# Design review: a minibinder for a bacterial helix-turn-helix regulator

The target is a helix-turn-helix transcriptional regulator from bacteria.

Target sequence: MGNGKLKQQFGRRLRVLRVLRDITQEQLAERCGVSVDHLSMLERGINGPSFDLLERLADVLGVRVKEMFDFELLEPREGA

Starting binder sequence: PETPESVAQEFILQFAEVARIKQGGSGILSERSLRLIERFSREMEAEILAVDDIDEAYRIGDRYLAEFNRAA

Computed backbone of the complex, before any changes:
Amino acid sequence: MGNGKLKQQFGRRLRVLRVLRDITQEQLAERCGVSVDHLSMLERGINGPSFDLLERLADVLGVRVKEMFDFELLEPREGA
Amino acid sequence: PETPESVAQEFILQFAEVARIKQGGSGILSERSLRLIERFSREMEAEILAVDDIDEAYRIGDRYLAEFNRAA
């Protein structure tokens, strides 16, 4: 239950952070050493990142890891 | 549920999140932001709902989100 919600919330936050930096999925994937398909699956909440990938994502985006988990979307807007 | 409709809904929520961050993190969106969200949502939905490939729907949504960020 919580694992599926966390991946979805993380993916949504990751996409917003990437878009705010005006970086395409292709650009972020290349800089993190993963395929575009892998990054797409992260942003869709299908997969979660390894800790190593999480750190690389944070570094490329210029944020601390904790910002990647700062969800306004942790709670559904219409309730759980 | 990965339908074209659910993909569009995901991106509409993400338009709102980008708008909130750009206006300083308030939970209440300005009228300008709401009108921009409505315009981008309508245009994006027209394109997303015309495809049956979920991967393509996500590509369309991501393109509109990038454009929304530049406009907001």

Every structure and every change in binding described here is a prediction, not a measurement.

## Helices 1 and 3

Step 1 makes V18→S in helix 1 of the binder, where the valine rests against target V16. The mutation is worth a look, because it is predicted to impair binding severely. The variant has no reliable docked position. A small polar serine probably cannot replace the valine's hydrophobic contact. The starting design remains the template, the best design so far, on which each step builds.

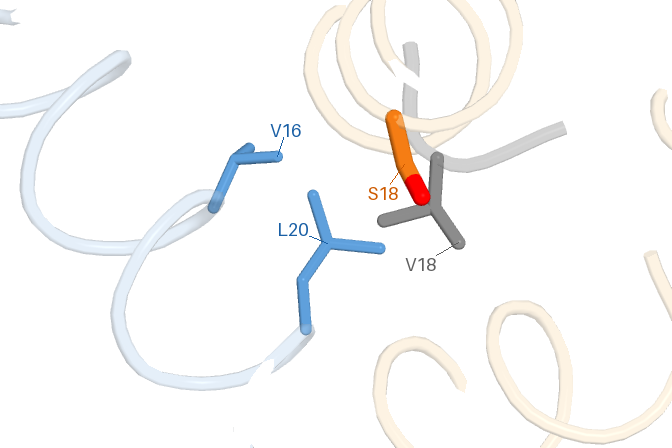
V18→S beside target V16 and L20, with the old side chain in gray, the new one in orange and target residues in blue. Dashes in these pictures mark polar contacts in a single prediction; the discussion ignores those that don't recur across predictions.

Step 2 tries D62→E in binder helix 3. The aspartate forms a salt bridge with target R18 and lies near the like-charged target E43. The mutant looks like a step backward in predicted binding, and its placement is uncertain. Since the charge is preserved, the extra length is the likely problem. The template keeps D62.

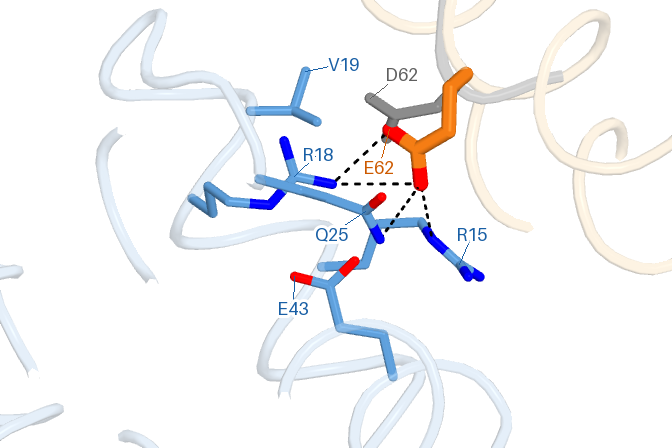
D62→E with target R15, R18, V19, Q25 and E43.

Step 3 makes I54→W in helix 3, replacing an isoleucine that only grazes target R44. With tryptophan in place, the binder is predicted to bind far more loosely, and no dependable pose emerges. The large ring may crowd the interface or disturb the binder's own packing. I54 stays.

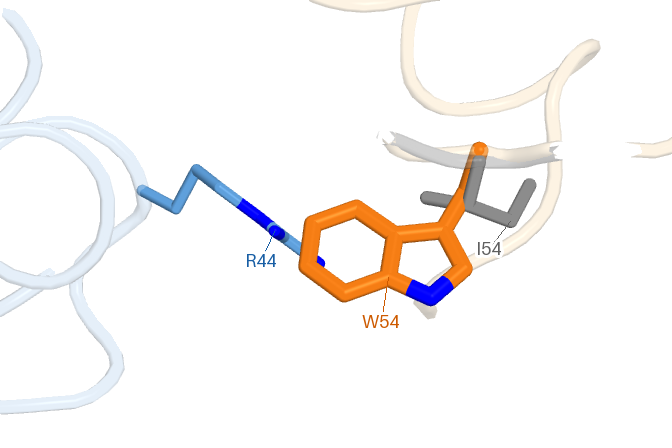
I54→W, laid onto the earlier design's pose, near target R44.

Step 4 changes binder A66, which has just a glancing contact with target V19. A66→R: a better binder, by prediction. The arginine lies against target V19 and T24, although it brings positive charge close to target R18. The surface covered by its long side chain plausibly outweighs that repulsion. R66 joins the template.

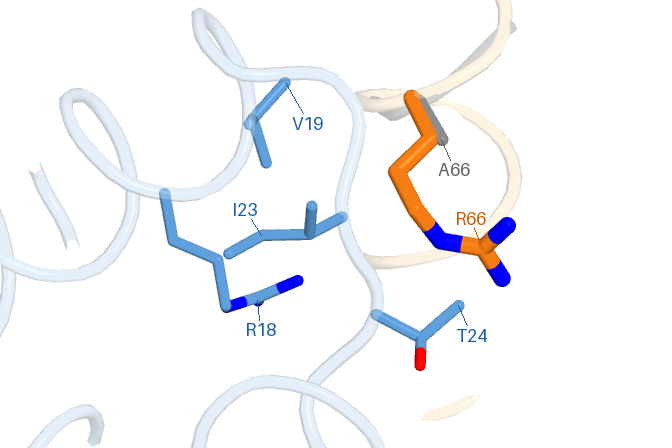
A66→R with target R18, V19, I23 and T24.

## The contacts with target R18 and R12

Step 5 tries D62→Y at the binder's salt bridge to target R18. It merits a look because it is expected to impair binding badly. The variant finds no convincing pose. Tyrosine removes the charge and adds bulk, and either could be responsible. It is not kept.

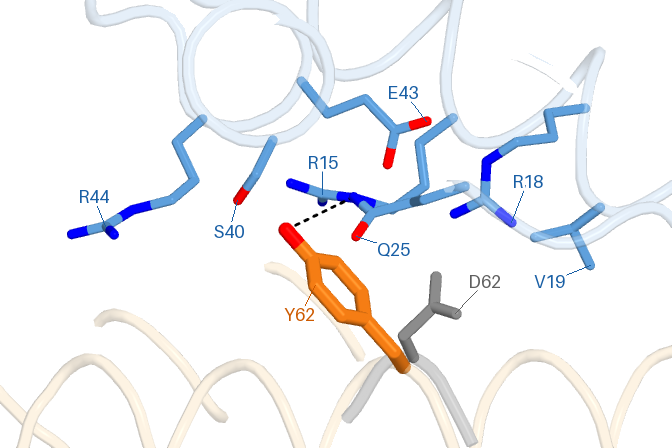
D62→Y among target R15, R18, V19, Q25, S40, E43 and R44.

Step 6 makes D62→R, reversing the charge that faces target R18 and E43. Frankly, the modelled mutant looks like a long step backward. Again the docking is uncertain. Arginine might have paired with target E43, but losing the bridge and facing target R18 with a positive charge seems to matter more. D62 stays.

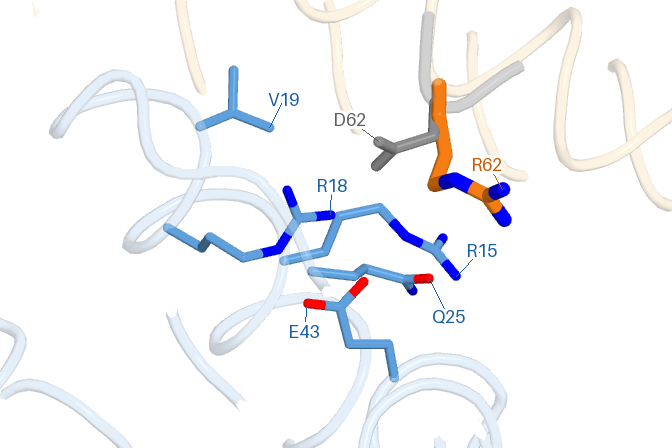
D62→R with target R15, R18, V19, Q25 and E43.

Step 7 makes E10→N in helix 1, where the glutamate both leans on target R12 and forms a salt bridge with it. With this change, predicted binding is much looser. The asparagine hardly reaches that arginine, and binder Q14 loses its hydrogen bonds to target R15 and the target R12 backbone. Glutamate's reach and charge probably steady this stretch of helix, and the template retains it.

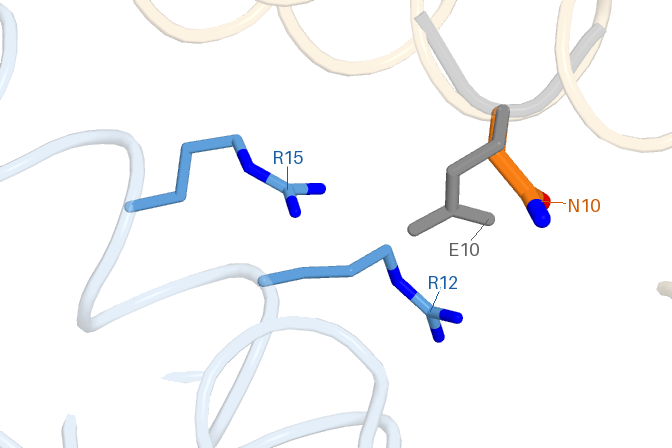
E10→N beside target R12 and R15.

Step 8 swaps the aspartate paired with target R18 for a neutral residue of similar size. D62→N: a much worse binder in the prediction. The salt bridge becomes a hydrogen bond. Binder R66 leaves target R18 and V19 to pair with target D22, and binder Q14 loses its hydrogen bond to target R15. Shape alone appears insufficient at position 62, so the template is unchanged.

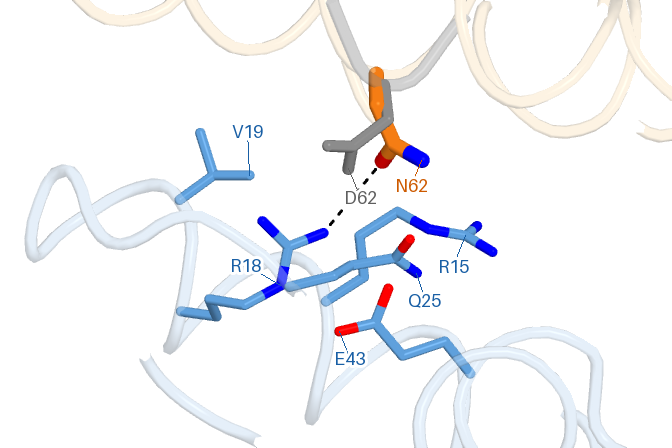
D62→N with target R15, R18, V19, Q25 and E43.

## The binder's loop and the flanking helices

Step 9 makes G27→L in a binder loop that has no lasting contact with the target. The mutation deserves attention because it improves computed binding. Leucine makes no consistent contact either, so the contacts do not explain the gain. Replacing a flexible glycine may help order the loop. L27 is carried forward.

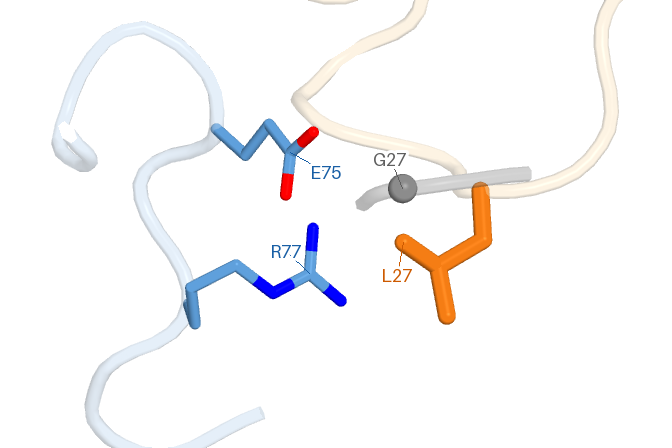
G27→L with target E75 and R77.

Step 10 tries R20→K in helix 1, where the binder's arginine has no persistent partner on the target. In the prediction, the mutant looks like a wash. Lysine keeps the charge and likewise stays unengaged, which fits the result. The template keeps R20.

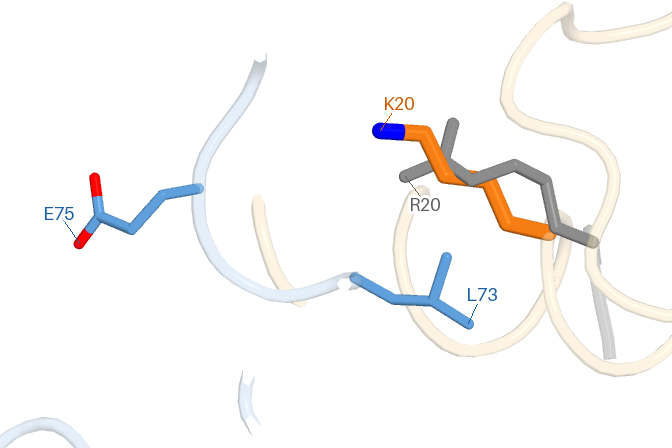
R20→K near target L73 and E75.

Step 11 combines E17→K in helix 1 with Y58→V in helix 3. In the current template, binder E17 touches target L74 and binder Y58 lies against target R44. With both mutations, the binder is expected to bind far more loosely, and it has no trustworthy pose. Either the charge reversal or the loss of the aromatic ring could be the cause. Neither is kept.

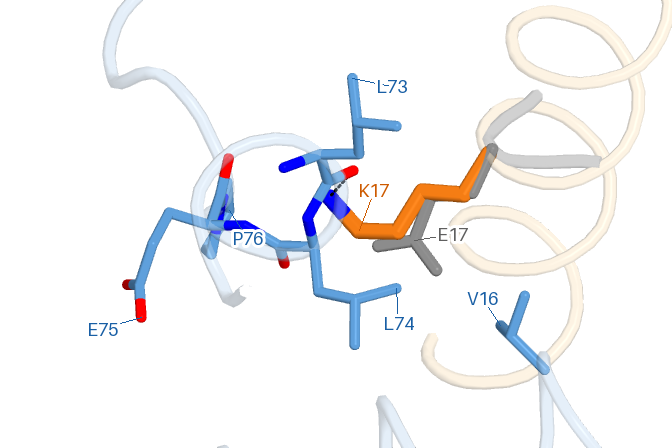
E17→K with target V16, L73, L74, E75 and P76.

Step 12 changes binder L27, which makes no regular target contact, and binder R66, which covers target V19 and T24. L27→R with R66→A: a far worse binder, as modelled. R27 finds no partner, and A66 only brushes target V19. Both earlier gains are undone at once, so the loss cannot be assigned to either position. The template keeps L27 and R66.

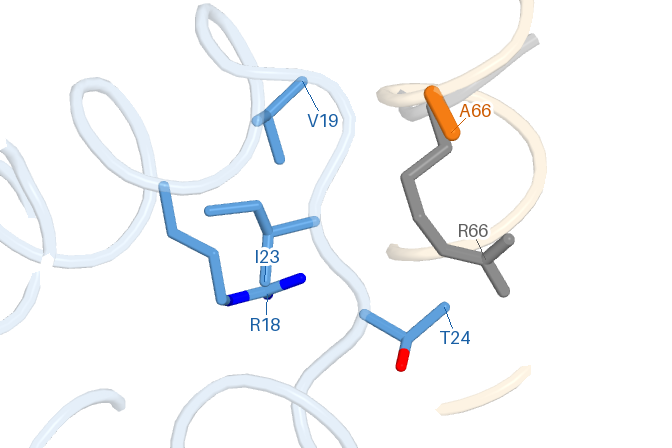
R66→A with target R18, V19, I23 and T24.

Step 13 makes N69→V in helix 3. The asparagine contacts target V19 and hydrogen bonds to its backbone. This one is worth noting because it leaves predicted binding about where it was. Valine gives up the hydrogen bond but touches both target V19 and L20, apparently an even trade. N69 stays.

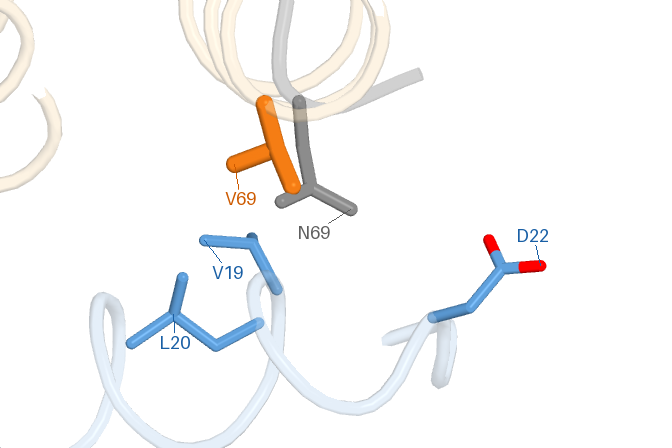
N69→V beside target V19, L20 and D22.

Step 14 tries E17→A alone, shortening the binder side chain that meets target L74. The modelled mutant looks like an improvement. Alanine keeps that contact, and binder R20 gains a hydrogen bond to the backbone of target L73. A small nonpolar residue probably suits the leucine better than a charged one and may let this target loop settle closer. A17 enters the template.

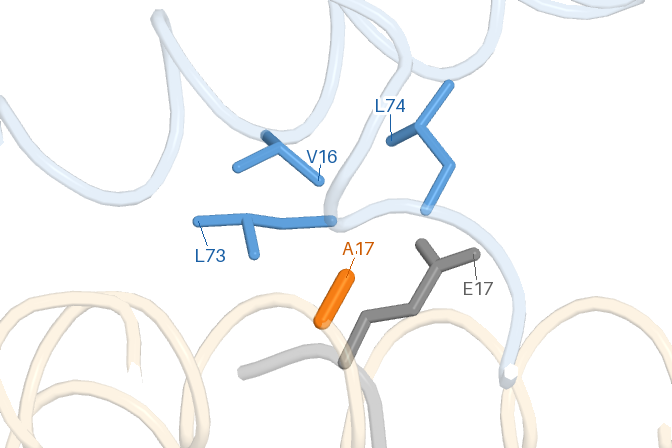
E17→A with target V16, L73 and L74.

## The target's arginines

Step 15 makes E2→R in the binder's N-terminal loop, where the glutamate forms a salt bridge with target R44. Once the arginine is in, predicted binding is much looser and the complex has no well-defined pose. An attraction has probably become a repulsion. The template keeps E2.

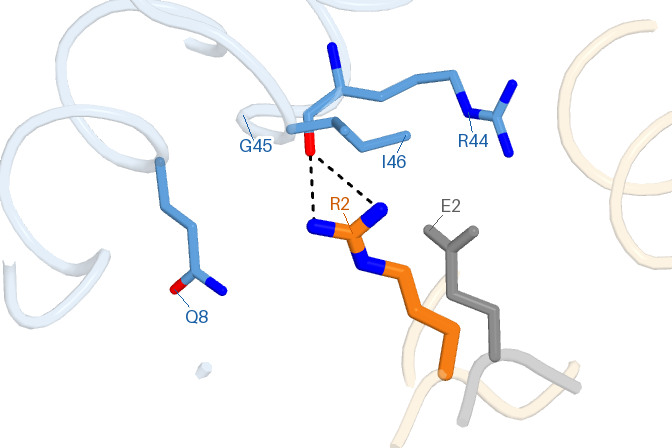
E2→R with target Q8, R44, G45 and I46.

Step 16 revisits the aspartate bridging to target R18, now in the template carrying L27 and A17. D62→N: a worse binder by prediction, though by less than in step 8. Asparagine hydrogen bonds to target R15 and R18, while binder R66 again pairs with target D22, losing its contact with target V19 and T24. Neutral hydrogen bonds seem a poor substitute for the charge. D62 stays.

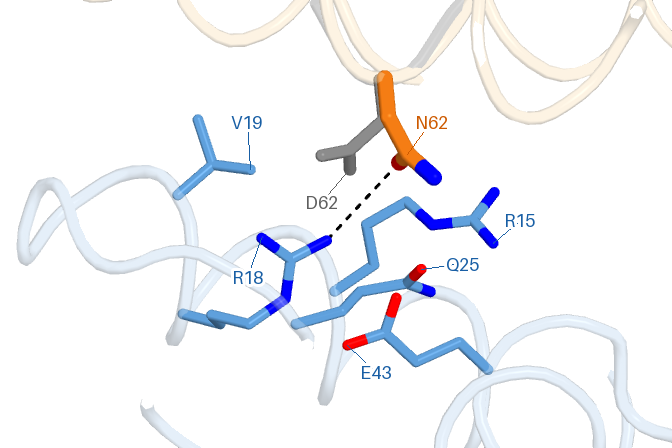
D62→N in the updated template, with target R15, R18, V19, Q25 and E43.

Step 17 tries E10→P, replacing the binder's partner for target R12. It is worth examining because it is predicted to impair binding. Proline makes no sustained target contact. Binder Q14 picks up target V16, but binder R66 loses target T24. As with asparagine, the missing salt bridge is the likely cost, and proline may also strain the helix. E10 is retained.

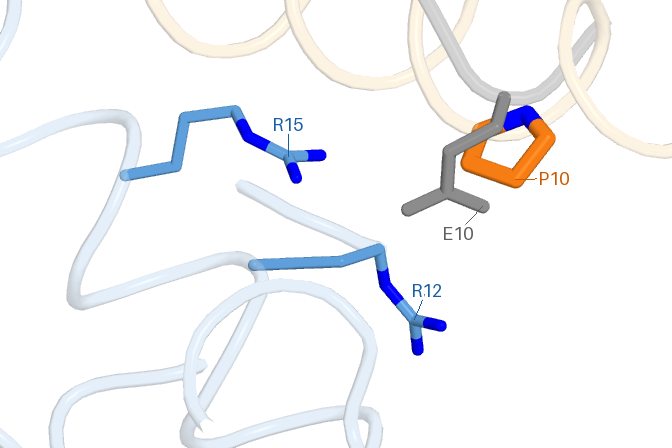
E10→P beside target R12 and R15.

## The nonpolar surface around target V16 to T24

Step 18 combines Q14→L and R66→M. Binder Q14 contacts target R12 and R15, hydrogen bonding to the backbone of the first and to the second. Binder R66 covers target V19 and T24, close to the like-charged target R18. The double mutant looks like an improvement in computed binding.

L14 keeps only the contact with target R12. M66 spreads across target V19, D22, I23 and T24, and binder D62 gains a salt bridge to target R15. Methionine may offer arginine's reach without its repulsion, and removing the glutamine may free target R15 for that bridge. Neither mutation is tested alone, so the gain belongs to the pair. Both join the template.

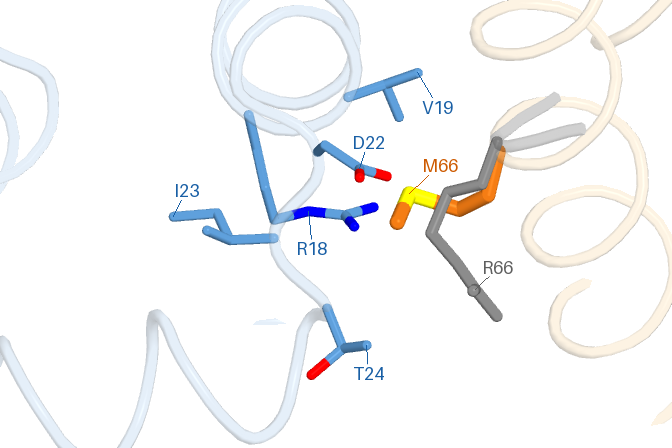
R66→M with target R18, V19, D22, I23 and T24.

Step 19 pairs L13→M with I21→F in helix 1. Binder L13 has no stable target contact, while binder I21 sits against target L20 and L73. With both in place, the binder is predicted to bind about as before. M13 reaches target R12 and E75, and F21 adds target R13 and V16 to the isoleucine's contacts. The wider contact brings no evident benefit, and neither mutation is kept.

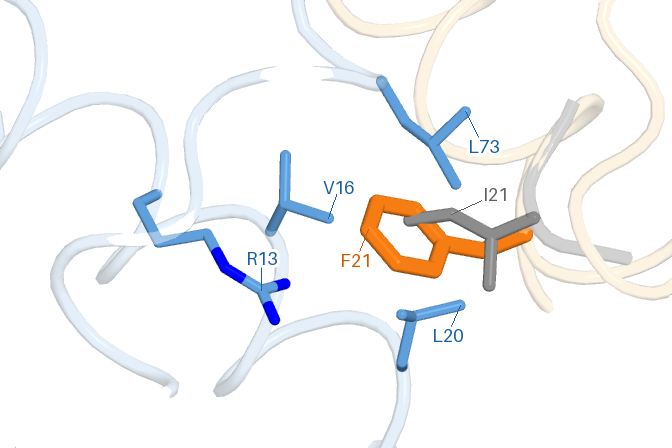
I21→F with target R13, V16, L20 and L73.

## What this target wants from a binder

The best design is the template from step 18, carrying Q14→L, E17→A, G27→L and A66→M. Its predicted binding is far better than that of the starting design, and its interface is modelled with confidence.

Final binder sequence: PETPESVAQEFILLFAAVARIKQGGSLILSERSLRLIERFSREMEAEILAVDDIDEAYRIGDRYLMEFNRAA

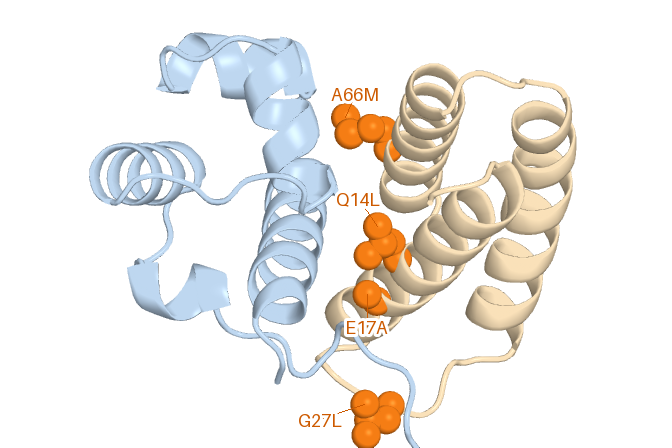
The whole final complex, with the target in pale blue, the binder in pale orange and side chains that differ from the start as orange spheres.

The predictions favor acidic residues facing the target's arginines: binder E2 for target R44, binder E10 for target R12, and binder D62 for target R15 and R18. Position 62 appears to need both negative charge and a short side chain, since glutamate, asparagine, tyrosine and arginine all fare worse. Binder D55 and Y58 also meet target R44, binder F11 and L65 lie against target R15, and binder R70 pairs with target D22, though none of these is tested alone.

Elsewhere, the predictions mostly favor nonpolar contact. Binder position 66 does best with a long side chain across target V19 to T24, and methionine together with L14 is the best combination tried. Alanine suits binder position 17 against target L74, and valine is preferred to serine at binder position 18. L27 helps without a steady target contact. Binder positions 20 and 69, and 13 with 21, tolerate the substitutions tried without gaining from them.

The changes to avoid, on these predictions, are neutralizing or reversing the charges at binder positions 2, 10 and 62, lengthening D62, putting a bulky ring at 54, and combining lysine at 17 with valine at 58.